Engineer: The target is the CHRD domain of the Drosophila melanogaster dorsal-ventral patterning protein Sog: QTELFSSLLEAPLPDGKTDPQLAGAGGTAIVSTSSGAASSMHLTLVFNGVFGAEEYADAALSVKIELAERKEVIFDEIPRVRKPSAEINVLELSSPISIQNLRLMSRGKLLLTVESKKYPHLRIQGHIVTRAS

The starting minibinder is: MSAVERLRRAVRRGDEDEADREFREILDERMDDLSDEGVTPRDVKRELGRLRRELKRALREGKLSAEEFRYLASLVNFYEAMVYVAERRERERR

Analyst: All structures and binding outcomes here are computed predictions, not measurements.

Engineer: The first trial pairs Y84F and R88H in binder helix 4. Y84 touches target V46 and V90, while R88 hydrogen-bonds to target H42 and S94. Is binding better or worse?

Analyst: Slightly worse, as predicted. F84 meets target T44, R82, V90 and E92. H88 touches target H42 but loses both hydrogen bonds, a possible cost, though neither mutation is isolated.

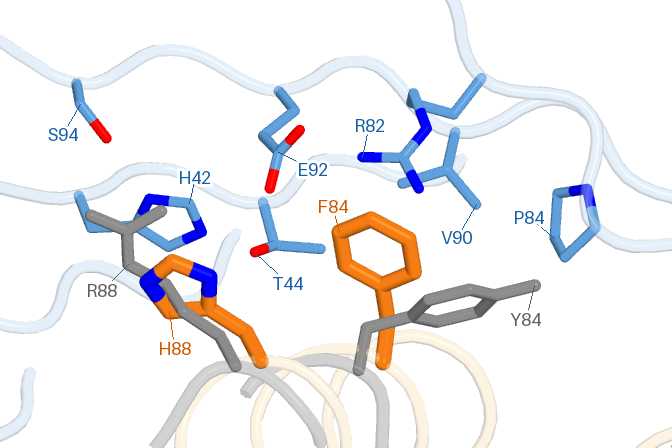
Y84F and R88H appear near target H42, V90 and S94, with old side chains gray, new ones orange and target residues blue. Dashes in these pictures mark polar contacts in a single prediction; the discussion ignores those that don't recur across predictions.

Engineer: In helix 4, F69 grazes target G24 and V85 rests on target I30. Should we expect improvement from F69I with V85T?

Analyst: No, expect a decline. I69 reaches target A23, and T85 keeps I30 while hydrogen-bonding to target T44. Hydrogen bonds to target T28 and S94 disappear, perhaps outweighing that gain.

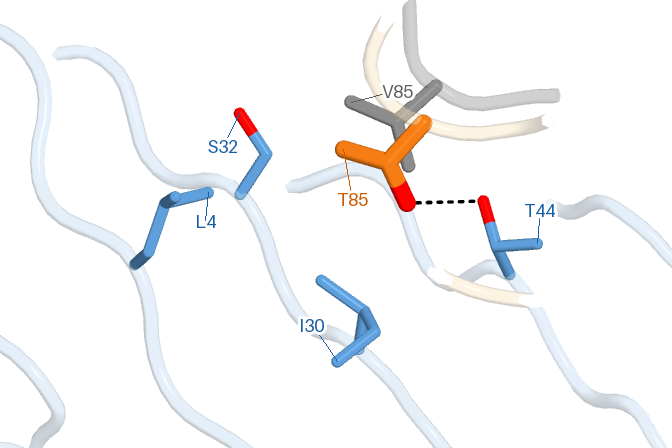
V85T is shown with target I30 and T44.

Engineer: What does Y84N, removing the ring beside target V46 and V90, do to the complex's strength?

Analyst: Nothing notable is predicted. N84 only skims the target, suggesting the ring is dispensable here.

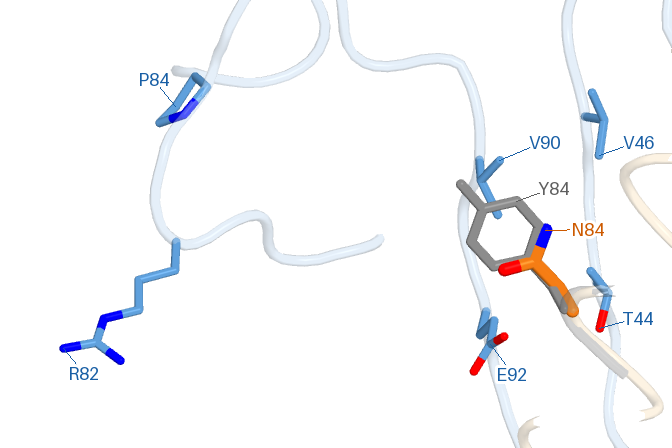
Y84N is shown with target V46 and V90.

Engineer: Binder E80, in helix 4, lies against target V46 and I88. Would E80I be an upgrade?

Analyst: Yes, a predicted upgrade, and it becomes the parent. I80 keeps both hydrophobic neighbors, which probably suit it better than a carboxylate. Binder R52 gains a hydrogen bond to the target's F47 backbone, and binder N77 gains one to target N48.

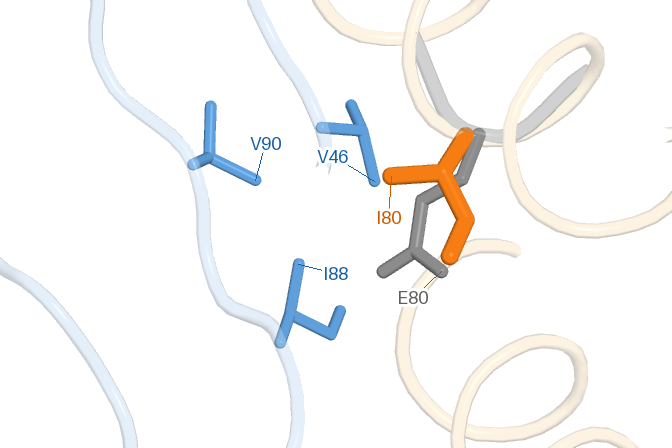
E80I is shown with target V46 and I88.

Engineer: Binder R70 contacts target A23 and G24, and F78 covers target T28, I30 and R131. Does R70A with F78S weaken or strengthen the association?

Analyst: It weakens it slightly in the prediction. A70 loses a hydrogen bond to the A23 backbone, while S78 trades the ring's packing for one to R131. Either loss could matter.

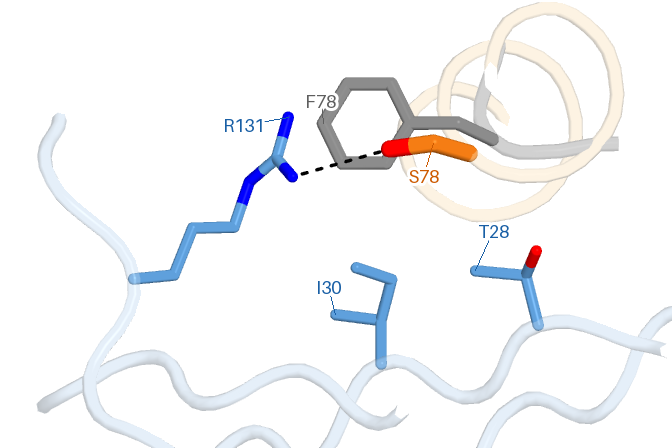
F78S is shown with target T28, I30 and R131.

Engineer: In this parent, Y84 touches target T44 and V90. Is binding better or worse with Y84F alone?

Analyst: Neither; predicted binding is about equal. F84 keeps both and adds target K83, so the hydroxyl seems unnecessary.

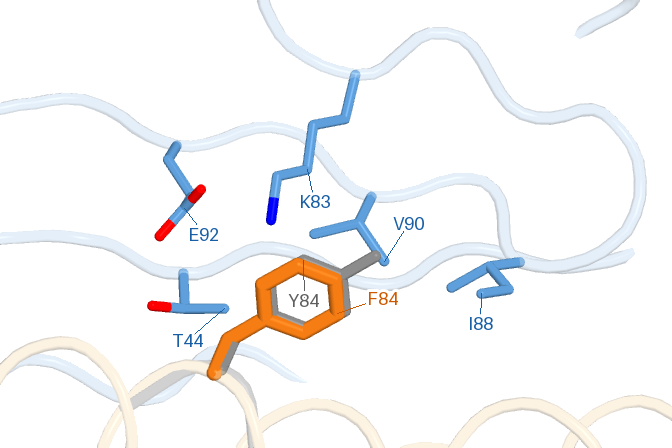
Y84F is shown with target T44, K83 and V90.

Engineer: R50, in binder helix 3, has no stable contact, while I80 meets target V46 and I88. Should R50E with I80E help?

Analyst: No, expect a decline. E50 stays unengaged and E80 keeps those neighbors, but the binder shifts, losing its bonds to target F47 and N48. This fits a penalty for charge at 80, though R50E may contribute.

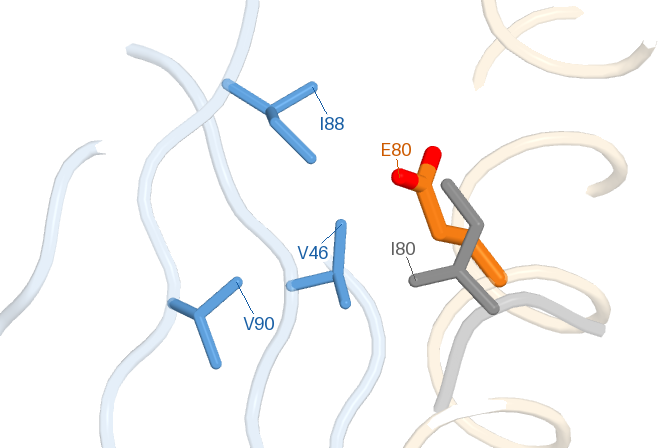
I80E is shown with target V46 and I88.

Engineer: Binder A73 grazes target N48, and Y84 touches target T44 and V90. What does A73I with Y84F do to the complex?

Analyst: It is predicted to weaken it. F84 meets target P84 and V90. I73 still only grazes N48, but binder N77 loses its bond there. Since Y84F alone is neutral, bulk at 73 is the likelier cause.

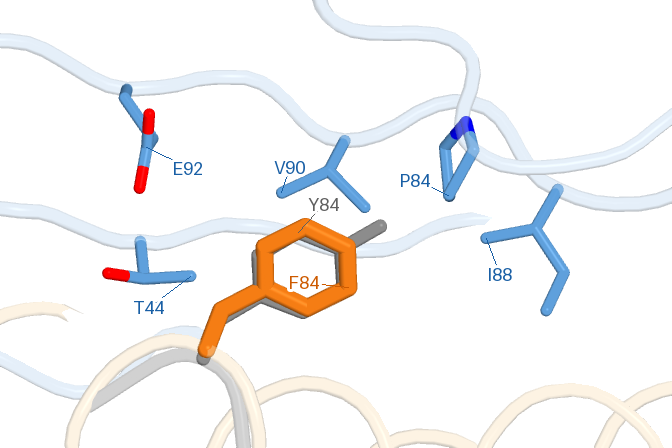
Y84F is shown with target P84 and V90.

Engineer: Binder N77 touches target V46 and hydrogen-bonds to N48. Would N77V be an upgrade?

Analyst: No, a predicted downgrade. Valine contacts target G27, T28, V46 and N48, but the extra packing apparently cannot replace the amide's hydrogen bond.

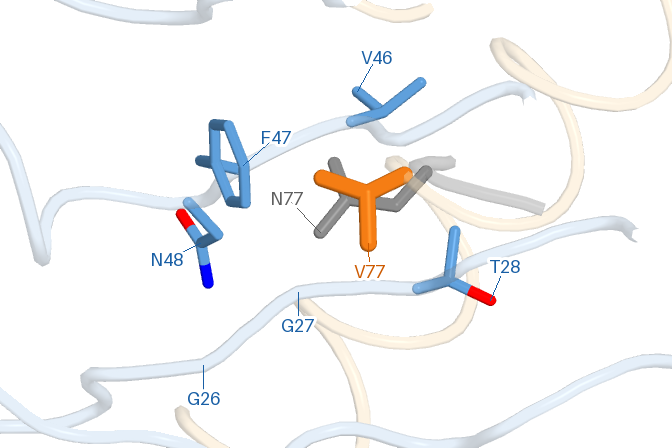
N77V is shown with target T28, V46 and N48.

Engineer: M31, in binder helix 2, has no lasting contact, and F69 leans on target G24. Does M31L with F69Y weaken or strengthen the association?

Analyst: Neither, as modelled. L31 stays unengaged, while Y69 keeps G24 and hydrogen-bonds to target N48. That bond may merely replace one to water.

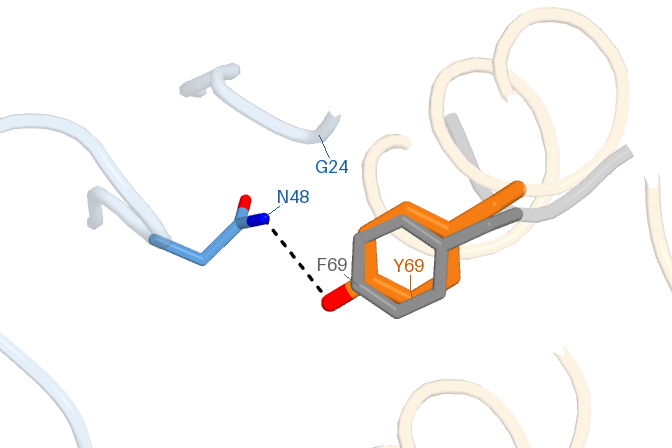
F69Y is shown with target G24 and N48.

Engineer: R52, in binder helix 3, bonds to the backbone of target F47 and E87 and touches N48. Is R52L better or worse?

Analyst: Predicted binding is about equal. L52 rests against E87 without those bonds. Binder K56 and L59 pick up target V50, and K56 bonds to the E87 backbone, which may compensate.

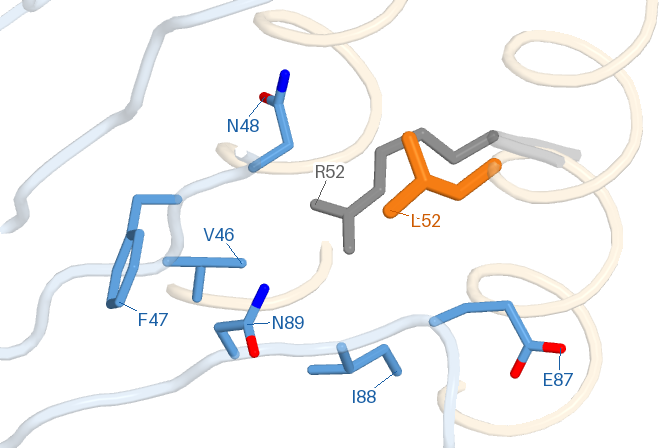
R52L is shown with target F47, N48 and E87.

Engineer: Binder R88 hydrogen-bonds to target H42, and R89 touches target L4. Should we expect improvement from R88F with R89E?

Analyst: Yes, a slight improvement is expected, making this the parent. F88 lies against H42, E89 only brushes the target, and binder R91 gains a salt bridge to target E92. The ring or the bridge may help, but neither mutation earns sole credit.

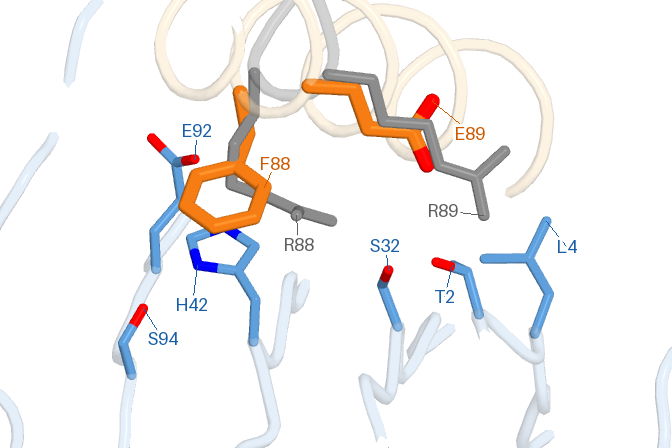
R88F and R89E are shown with target L4, H42 and E92.

Engineer: Binder M82 contacts target L4 and I30. What does M82W do to the complex's strength?

Analyst: Nothing notable is predicted. Tryptophan has the same partners, so its extra bulk seems to add little.

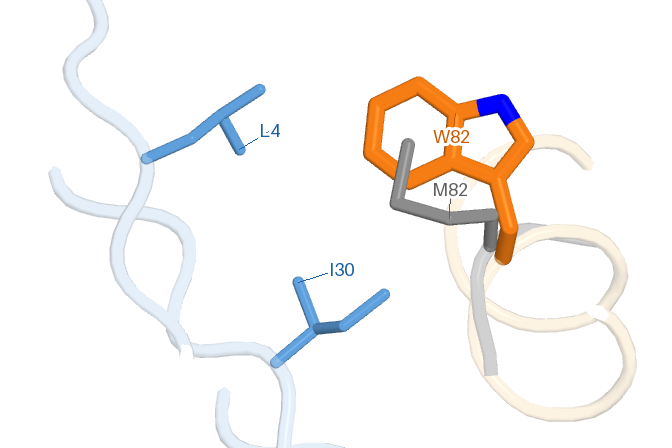
M82W is shown with target L4 and I30.

Engineer: Binder R53 forms a salt bridge with target E87, and V85 touches target I30. Would R53Y with V85S be an upgrade?

Analyst: No, a predicted downgrade. Both keep their partners, but tyrosine cannot pair charges and serine offers I30 less hydrophobic surface. Either could explain it.

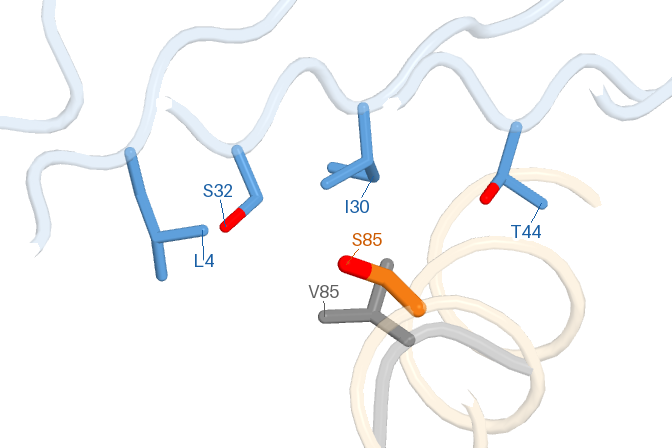
V85S is shown with target I30 and T44.

Engineer: Binder F69 touches target G24, and I80 meets target V46 and I88. Does F69N with I80M weaken or strengthen the association?

Analyst: Neither, as computed. N69 loses stable contact, while M80 keeps both partners and adds target P84. Another nonpolar side chain therefore seems acceptable at 80.

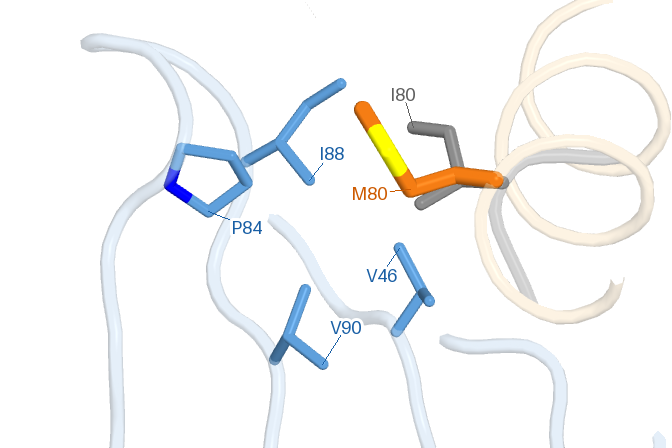
I80M is shown with target V46, P84 and I88.

Engineer: Binder A81 sits against target I30. Does A81Y leave binding better or worse?

Analyst: Far worse, by prediction. Y81 touches target I30 and T44, but binder S74 and F78 lose their hold on target T28, and N77 loses its bond to target N48. The ring probably crowds the helix off the target's strands.

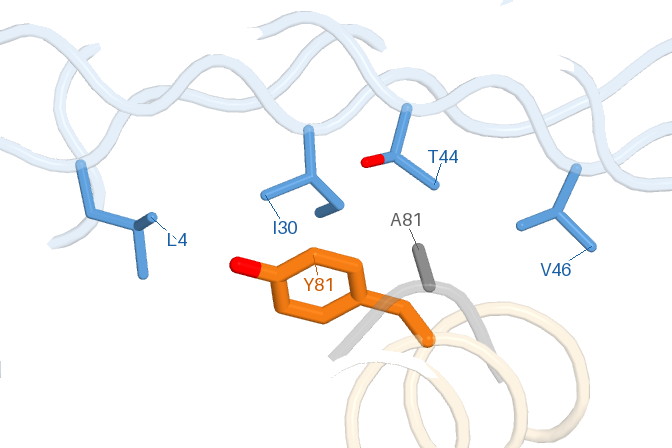
A81Y is shown with target I30 and T44.

Engineer: K45, in binder helix 3, touches target I88, while the binder's own E92 has no stable contact. Should K45L with E92Q improve binding?

Analyst: Yes, improvement is expected, and this becomes the parent. L45 meets target P84, Q92 stays unengaged, and binder Y84 gains target R82. Leucine plausibly suits the nonpolar proline, though removing the charge at 92 could also matter.

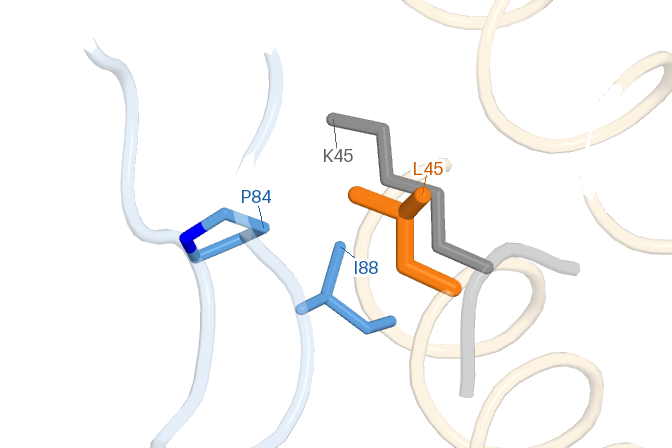
K45L is shown with target P84 and I88.

Engineer: Binder Y84 now touches target R82, P84, V90 and E92, and A73 still grazes target N48. What does A73I with Y84F do here?

Analyst: It slightly weakens the modelled complex. F84 loses target E92, and I73 presses against N48 while binder N77 again loses its bond there, suggesting crowding.

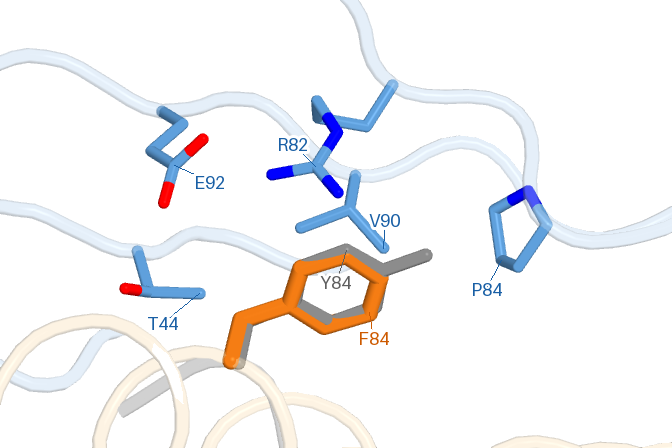
Y84F is shown with target R82, P84, V90 and E92.

Engineer: Binder F78 covers target T28, I30 and R131, and F88 meets target H42. Would F78D with F88L be an upgrade?

Analyst: No, the prediction is more of a wash. L88 only skims H42, while D78 forms a salt bridge with R131 that may offset the lost packing.

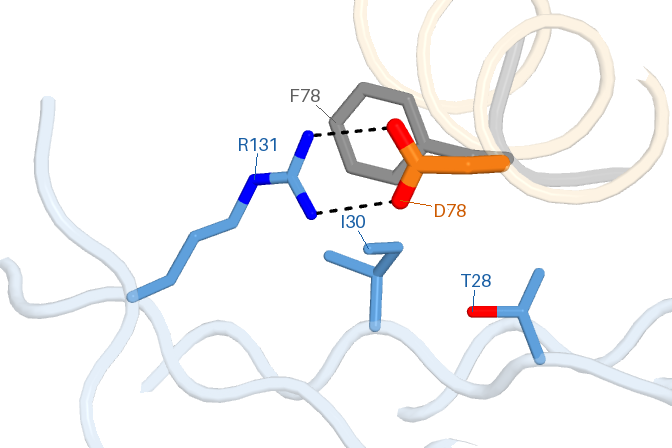
F78D is shown with target T28, I30 and R131.

Engineer: Which design is best overall?

Analyst: The one carrying K45L, E80I, R88F, R89E and E92Q. It is predicted to bind far better than the start, with a confidently modelled interface: MSAVERLRRAVRRGDEDEADREFREILDERMDDLSDEGVTPRDVLRELGRLRRELKRALREGKLSAEEFRYLASLVNFYIAMVYVAEFEERQRR

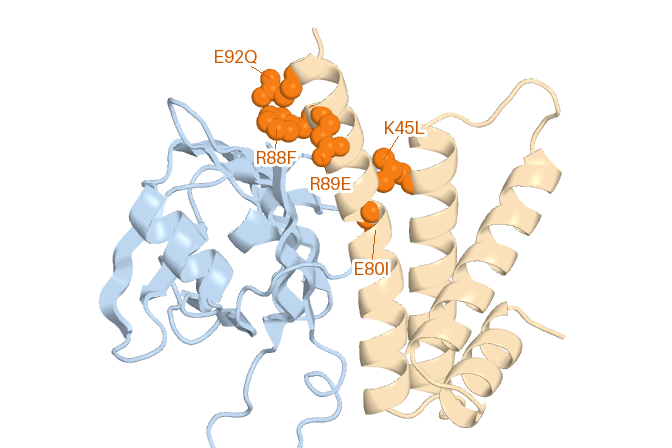
The final complex shows the target in pale blue, the binder in pale orange and the changed side chains as orange spheres.

Engineer: What does this target want from a binder?

Analyst: The predictions favor helix 4 lying close along the target's strands. Single mutations support a hydrophobic residue at binder position 80 against target V46 and I88, a small one at 81 by target I30, and asparagine at 77 bonding to target N48.

Paired mutations, less conclusively, favor binder L45 by target P84, V85 on target I30, a small residue at 73, and F88 by target H42 together with binder E89. Binder positions 52, 82 and 84 tolerate the substitutions tried singly, and 78 may accept either a ring or an acid facing target R131.

The predictions argue most strongly against a large ring at 81. They also disfavor glutamate at 80, losing the amide at 77, and probably bulk at 73 or a polar side chain at 85.